An antibody Fv and its variants against a MarR family regulator

We began with an antibody Fv set against a MarR family transcriptional regulator from Streptomyces, its loops reaching over the target's strands to the neighbouring helices. All structures and binding outcomes here were computed, with no experimental measurements behind them.

The target: MTSAAEEWVPRRNVLWGSFNGLAYVPRLPPTAYALLLHMMTEQDPGGLVAATHDELGAGLAMERGMISRAMQHLVAARLVTVVRRGRFQLHPMIAAFSDPREQQRAIKALPKDMRLDVGDFEDEYERRFQLHLEEKARKAEAKAKGNVTPITKPPRLRRVH

The starting design: VH: QVQLVQSGAEVKKPGSSVKVSCKASGYSLLNSIIHWVRQAPGQGLEWMGEIIVLNGTTDYNQRFKGRVTITADESTSTAYMELSSLRSEDTAVYYCARQGNYKIRAFDIWGQGTLVTVSS VL: DIVMTQTPLSLSVTPGQPASISCRSSQSLVDEDDNTYLHWYLQKPGQSPQLLIYEASNRFSGVPDRFSGSGSGTDFTLKISRVEAEDVGVYYCMQTFEVPLTFGQGTKLEIK

Folding the sequences together gives this model.
């Protein structure tokens, strides 16, 4: 709590945003909601979040693996885009800005297929998340095939075929 | 679609500064990260730094140790790179390049390059 | 800093034959979310670099399907199934995993 002797000083710059885009957040696991809200409080102007998974985890008392799983839900929902390691972009429709006109310009400049306000947003989230799970399974299967080593006793389906 | 057009070639004396411009057209610069990359004659590519146009955040290759300043003017859709205390080793082609914020984590559009010659 | 090492540094290929370029990083370029931060560029003679492959294996828009990328972790490969005359230039890998962003030394591809 700030002291009565000082002006209230927000932890970050005062930002502006229309959050009507939150109506298009799908049903998510509780950890994904927690991560989203945390990132929204930590954003720089324009929805930019500079943090590693360890830093996000420390802020939420969540382990790195929990952060990674939650993040995949936010990415599938198009609420977060990974710009590069340790740098994330909140979707402009839920991000906060220094100037109300900046939000409108950022939304207008979105790639055509990146809008949140579509009627089938729940179905699209579920489809993208299922595709993510399938790709993850494919990568795990490929790695297991590369790691199979014959032994004197037949392995219990250690080979994938 | 988006073009990045850079200012013309420059010849500079050692110890001076150069400021190269990079003007975007056909797209809003606001949702872009603008990178600067240089290429000495016959050599490879060297990343110099970046600016996130939306809020002006910069990051620099420490190799340049404060000699590089990157700025952007959203109203003119122009990014700038200034390199100070020029040496002959700074003779190179300087490129700007765009990274978008939403889909591709690589540089998808490059300027035409600006030759800066530092004569000793 | 992440060191990017390309092999070979020079490659001479008969038109229609395949080509393969290797890029090795000094540390993994795959993050906790399984994103890969390795990209390939071609710089044709007298031109700016142009994006070919992003995130190890995704062809950029307009890039012919004879170009493909593969690899994970620290080892990455760019393949050209049938080299054409227009493929001449210098190929660079680049990492965007951490600052400073770094490029490989380049691989010059020439036609025999």
């Amino acid at each position: 709590m700030t002291s009565a002797a000082e002006e209230w000083v927000p932890r970050r710059n005062v930002l502006w945003g229309s959050f009507n885009g939150l109506a298009y957040v799908p049903r998510l696991p509780p950890t994904a909601y927690a991560l989203l809200l945390h990132m929204m409080t930590e954003q720089d102007p324009g929805g930019l979040v500079a943090a590693t998974h360890d830093e996000l985890g420390a802020g939420l008392a969540m382990e790195r693996g929990m952060i990674s799983r939650a993040m995949q839900h936010l990415v599938a929902a198009r609420l977060v885009t990974v710009v590069r390691r340790g740098r994330f972009q909140l979707h402009p429709m839920i991000a906060a800005f220094s100037d109300p006109r900046e939000q409108q310009r950022a939304i207008k400049a979105l790639p055509k297929d990146m809008r949140l306000d579509v009627g089938d947003f729940e179905d699209e989230y579920e489809r993208r998340f299922q595709l993510h799970l399938e790709e993850k399974a494919r990568k795990a299967e490929a790695k297991a095939k590369g790691n199979v080593t014959p032994i004197t006793k037949p392995p219990r389906l250690r080979r994938v075929h | 679609q988006v073009q990045l057009v850079q200012s013309g070639a420059e010849v500079k004396k050692p110890g001076s500064s150069v400021k190269v411009s990079c003007k975007a057209s056909g797209y809003s610069l606001l949702n872009s990260i603008i990178h600067w990359v240089r290429q000495a004659p016959g050599q490879g590519l060297e990343w110099m730094g970046e600016i996130i146009v939306l809020n002006g955040t910069t990051d620099y290759n420490q190799r340049f140790k404060g000699r590089v300043t990157i700025t952007a003017d959203e109203s003119t859709s122009t990014a700038y790179m200034e390199l100070s205390s020029l040496r002959s080793e700074d003779t190179a082609v300087y490129y700007c390049a765009r990274q978008g914020n939403y889909k591709i984590r690589a540089f998808d559009i490059w300027g035409q390059g600006t030759l800066v010659t530092v004569s000793s | 800093d992440i060191v990017m090492t390309q092999t070979p540094l020079s490659l001479s290929v008969t038109p229609g034959q395949p080509a393969s370029i290797s890029c090795r990083s000094s540390q993994s370029l795959v993050d906790e979310d399984d994103n890969t931060y390795l990209h390939w560029y071609l710089q044709k003679p007298g031109q700016s670099p142009q994006l070919l492959i992003y995130e190890a294996s995704n062809r950029f828009s307009g890039v012919p399907d004879r170009f493909s990328g593969s690899g994970s972790g620290t080892d990455f490969t760019l393949k050209i199934s049938r080299v054409e005359a227009e493929d001449v230039g210098v190929y660079y890998c680049m990492q965007t995993f951490e600052v400073p962003l770094t490029f490989g030394q380049g691989t010059k591809l020439e036609i025999k």

Numbering ran sequentially along each chain, not by an antibody scheme. The target presented a basic strand carrying Arg84, Arg85 and Arg87, met by VH CDR-H2 and by VL CDR-L1 and CDR-L3. CDR-H3 reached from target Val82 to Met114, while the acidic CDR-L1 also engaged target His53, Arg64 and Lys139. This was our first baseline, meaning the best design so far, on which each new design was built and against which it was judged.

1. The first design had arginine in place of VH Glu50 and serine in place of VH Asn101, and was predicted to bind far more weakly. Glu50 had formed salt bridges with target Arg84 and Arg87, whereas Asn101 had only grazed the surface. Charge repulsion was a plausible cause, but the replacements came together and the variant could not be placed reliably. We kept neither.

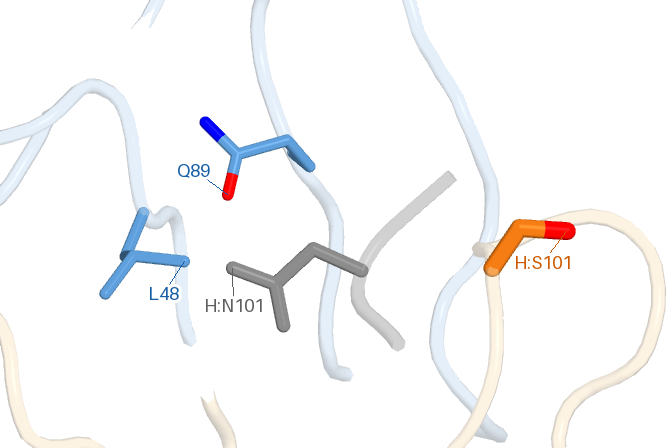
Serine (orange) in place of VH Asn101 (gray) near target Leu48 and Gln89 (blue), with the variant laid onto the earlier pose. In every panel, a dashed line is a polar contact in that particular model; the text follows the consensus of the predictions, so the two can differ.

2. Proline in place of VH Arg105 left predicted binding about the same. The arginine had hydrogen-bonded to the backbone of target Val82 and rested against Val82 and Val83; proline hardly reached either. Those contacts seemed dispensable, and the baseline stood.

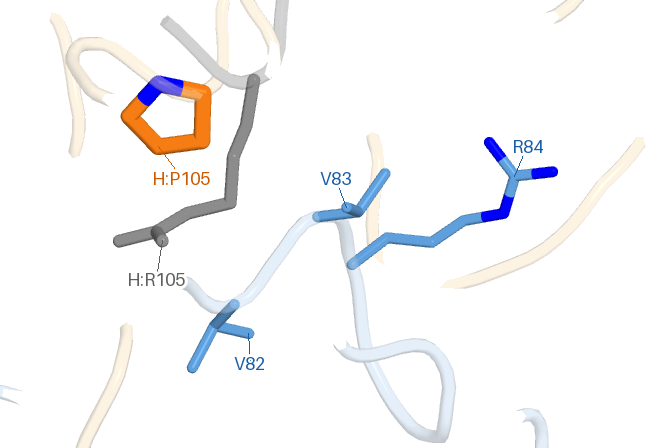
Proline in place of VH Arg105, beside target Val82, Val83 and Arg84.

3. Proline in place of VH Leu30, together with threonine in place of VL Asp33, was expected to hurt. Proline still lay against target Arg105 and added Ala106. Threonine kept contact with target Met71 but lacked the aspartate's hydrogen bonds to His53 and Ser68. That loss may have mattered, though neither replacement was isolated, and both were dropped.

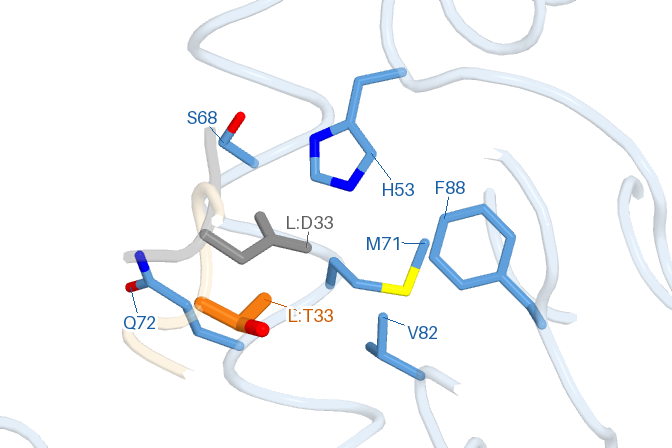
Threonine in place of VL Asp33, among target His53, Ser68, Met71 and Gln72.

4. With leucine in place of VH Lys103, predicted binding was essentially unchanged. A salt bridge to target Asp113 and packing against Met114 gave way to a glancing contact with Arg78. The contacts did not explain why this cost so little. Lysine stayed.

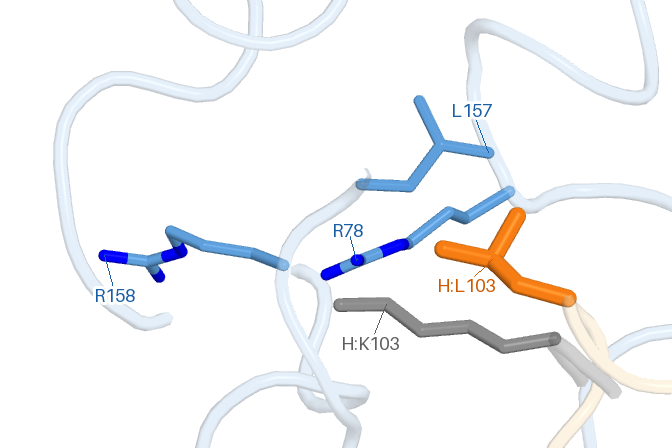
Leucine in place of VH Lys103 near target Arg78, Leu157 and Arg158, with the old binder laid onto the new pose.

5. The design with glutamate in place of VH Ile52 was predicted to bind more weakly. Isoleucine had nestled against target Leu48 and Arg87, which glutamate only brushed. No salt bridge formed despite the nearby arginine, suggesting that this CDR-H2 position suited nonpolar packing better than charge. We retained isoleucine.

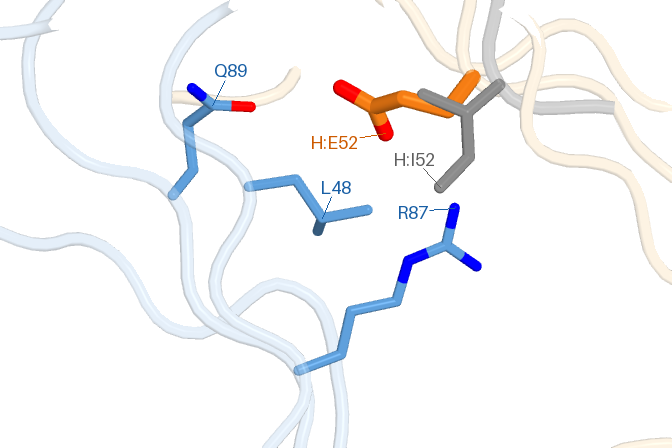
Glutamate in place of VH Ile52, near target Leu48, Arg87 and Gln89.

6. Isoleucine in place of VH Asn31 made no clear difference to predicted binding. It traded a hydrogen bond to the backbone of target Ala106 for nonpolar contact with Ala106, Ala109 and Leu110. The exchange was apparently even, so the baseline remained.

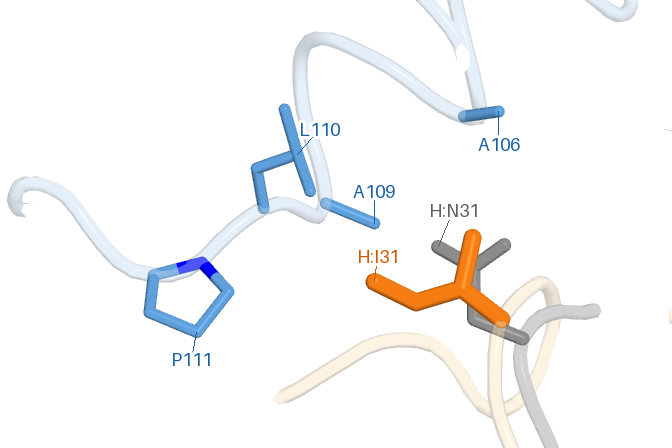
Isoleucine in place of VH Asn31, beside target Ala106, Ala109 and Leu110.

7. Leucine in place of VH Asn101 was expected to help. In CDR-H3, asparagine had skimmed target Thr81, Val83 and Gln89, whereas leucine settled against Gln89. A nonpolar side chain probably fitted this strand surface better, even though VH Gln99 lost its hydrogen bond to the backbone of target Val83. This design became the baseline.

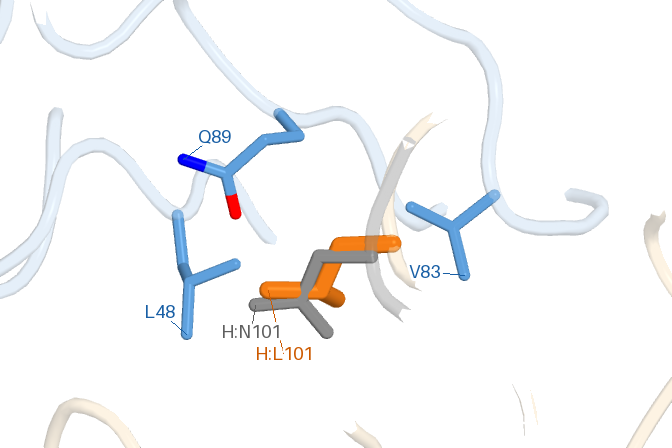
Leucine in place of VH Asn101, near target Leu48, Val83 and Gln89.

8. Next came lysine in place of VH Leu54 and lysine in place of VL Arg59, a design predicted to bind much more weakly. Leucine had leaned on target Gly46 and Phe97. Its successor hydrogen-bonded to the Gly46 backbone and met target Leu48, but left Phe97. VL position 59 made no lasting contact either way. Putting charge at a hydrophobic contact thus seemed the likelier cause, though it was not tested alone. Neither replacement was kept.

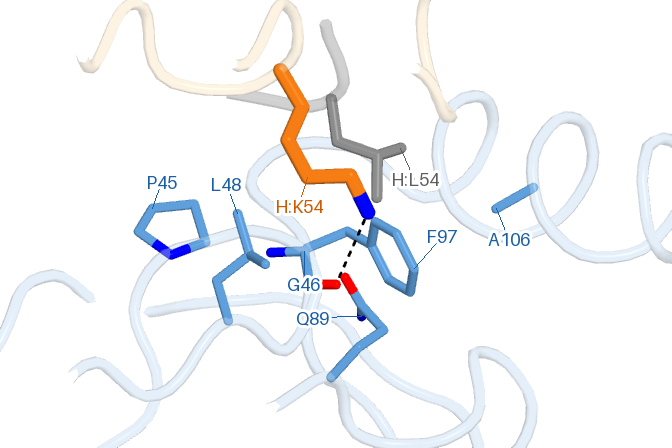
Lysine in place of VH Leu54, among target Gly46, Leu48 and Phe97.

9. Arginine in place of VH Tyr102 was expected to hurt badly. The ring had lain against target Pro92, Leu110 and Met114; arginine instead touched Pro111 and formed a salt bridge with Asp113. The new charge pair apparently could not make up for leaving that hydrophobic patch, and tyrosine stayed.

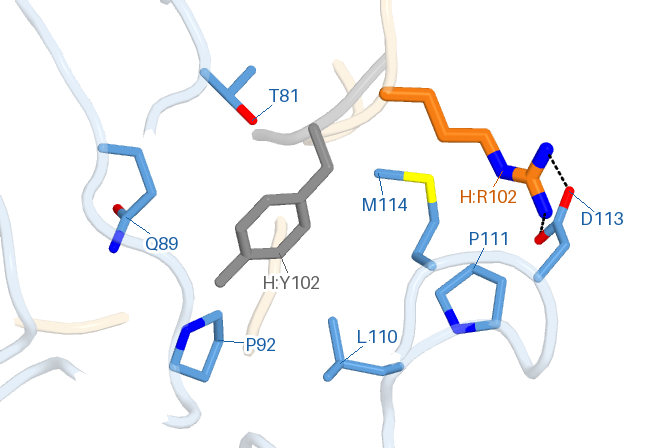
Arginine in place of VH Tyr102, among target Pro92, Leu110, Pro111, Asp113 and Met114.

10. With leucine in place of VH Tyr102 and tyrosine in place of VL Glu32, the Fv was predicted to bind more weakly. Leucine held target Pro92 and Met114 but lost Leu110. The new VL tyrosine hydrogen-bonded to the backbone of target His53 but gave up the salt bridge to Arg64. The pose also shifted, and VL Asp33 lost its hydrogen bonds. Any of these changes could have contributed, and we set the pair aside.

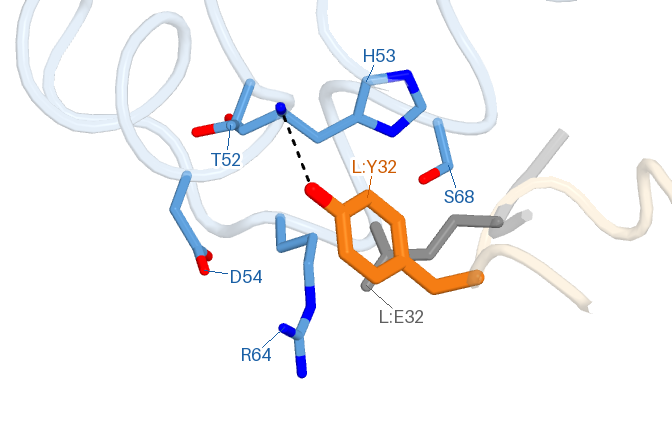
Tyrosine in place of VL Glu32, near target His53, Arg64 and Ser68.

11. Threonine in place of VH Arg105, with tyrosine in place of VL Thr96, was expected to be roughly neutral. Threonine preserved the hydrogen bond to the backbone of target Val82, and tyrosine added packing against Val83 and Arg84. Losses elsewhere, including VH Tyr102's contact with target Met114, perhaps offset the gains. The baseline held.

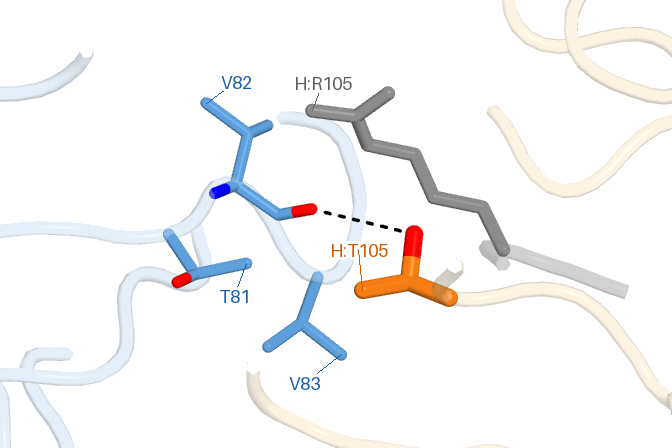
Threonine in place of VH Arg105, beside target Thr81, Val82 and Val83.

12. The design with leucine in place of VL Phe97 was predicted to bind more tightly. Both side chains rested against target Arg85, but with leucine the two backbones formed a hydrogen bond, and VL Glu32 gained a salt bridge to the same arginine. The smaller side chain may have let CDR-L3 sit closer to the strand. We carried it forward.

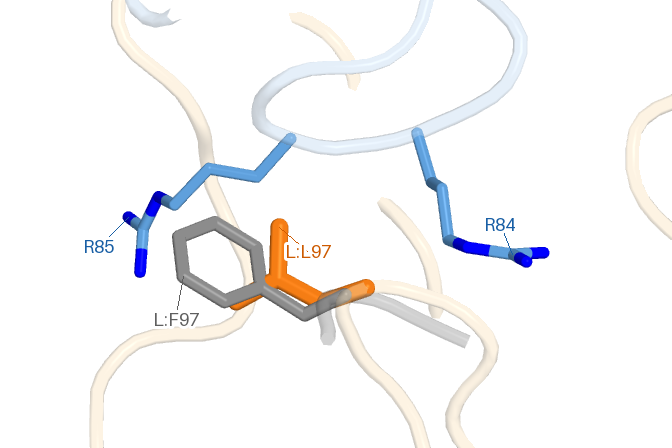
Leucine in place of VL Phe97, beside target Arg84 and Arg85.

13. Histidine in place of VH Asn55, along with isoleucine in place of VL Leu97, was expected to help. Asparagine had hydrogen-bonded to the backbone of target Pro45; histidine lay against Gly46 and Leu48 and hydrogen-bonded to Gln89. Isoleucine kept the packing against target Arg85 but lost the backbone bond. A polar ring plausibly suited that mixed surface, although the credit could not be divided. Both replacements entered the baseline.

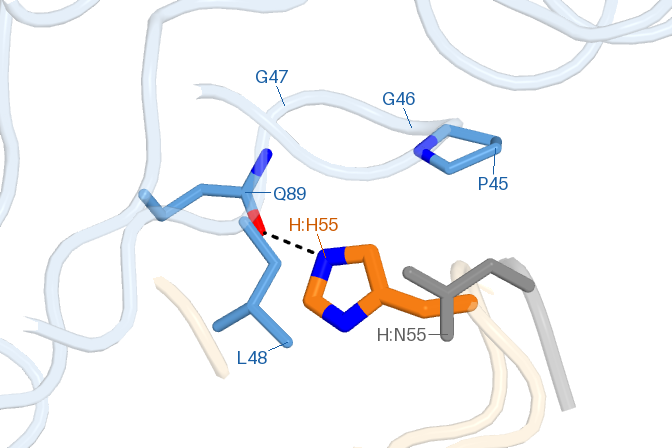
Histidine in place of VH Asn55, among target Pro45, Gly46, Leu48 and Gln89.

14. Phenylalanine in place of VH Ser28 and tryptophan in place of VH Gln99 gave a design predicted to bind more weakly. Phenylalanine met target Ala109 as serine had, and tryptophan made fuller contact with Val83. However, salt bridges from VL Asp34 to target Lys139 and from VL Glu98 to target Arg85 disappeared. The added bulk may have disturbed the wider fit, and neither replacement stayed.

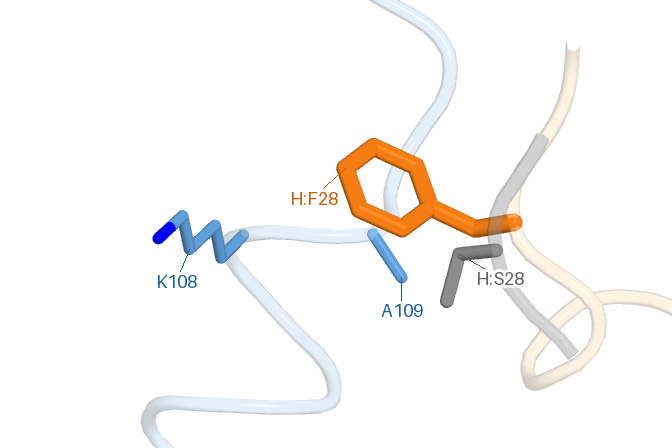
Phenylalanine in place of VH Ser28, near target Lys108 and Ala109.

15. Asparagine in place of VL Asp33 left predicted binding much as it was. The hydrogen bond to target His53 and the contact with Met71 both survived, suggesting that shape and hydrogen bonding mattered more here than charge. The baseline kept aspartate.

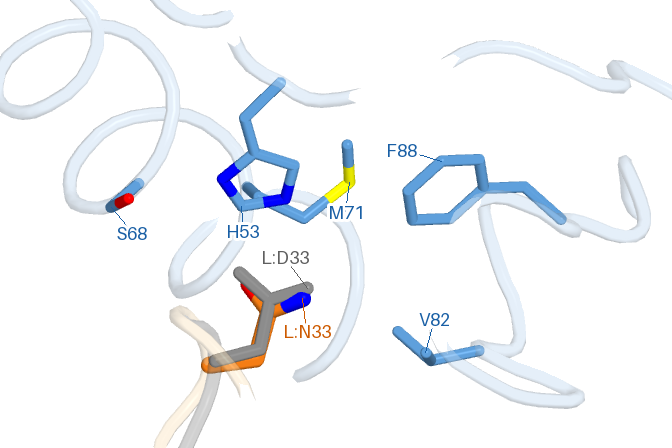
Asparagine in place of VL Asp33, among target His53, Ser68 and Met71.

The best of the series was design 13, which carried VH His55, VH Leu101 and VL Ile97 and was predicted to bind far more tightly than the start, with a confidently modelled interface.

Its sequence: VH: QVQLVQSGAEVKKPGSSVKVSCKASGYSLLNSIIHWVRQAPGQGLEWMGEIIVLHGTTDYNQRFKGRVTITADESTSTAYMELSSLRSEDTAVYYCARQGLYKIRAFDIWGQGTLVTVSS VL: DIVMTQTPLSLSVTPGQPASISCRSSQSLVDEDDNTYLHWYLQKPGQSPQLLIYEASNRFSGVPDRFSGSGSGTDFTLKISRVEAEDVGVYYCMQTIEVPLTFGQGTKLEIK

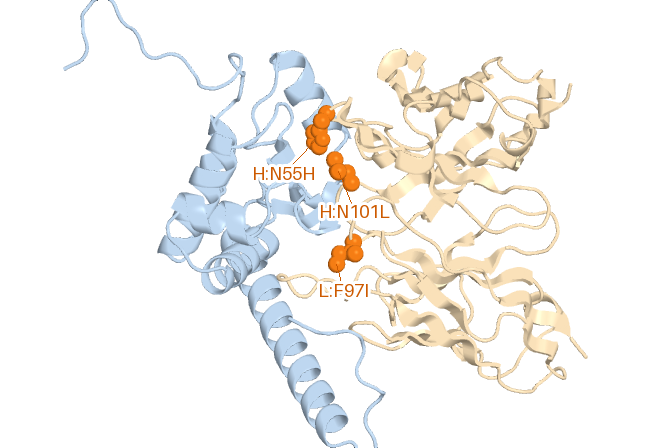
The whole final complex, with the target pale blue, the binder pale orange and side chains that differ from the start as orange spheres.

So what did this target want? The predictions favored acidic side chains facing its basic ones: VH Glu50 at target Arg84, VL Glu32 at target Arg64, VL Asp34 at target Lys139 and VL Glu98 at target Arg85, although none was tested alone. They favored nonpolar side chains at VH 52, 101 and probably 54, tyrosine at VH 102 against the hydrophobic patch, and a branched aliphatic residue at VL 97. Histidine at VH 55 and aspartate or asparagine at VL 33 suited sites that mixed packing with hydrogen bonding, while VH 31, 103 and 105 tolerated change. The predictions argued against glutamate at VH 52 and arginine at VH 102 and, less certainly because the replacements were paired, against positive charge at VH 50 or 54 and large aromatic rings at VH 28 and 99 together.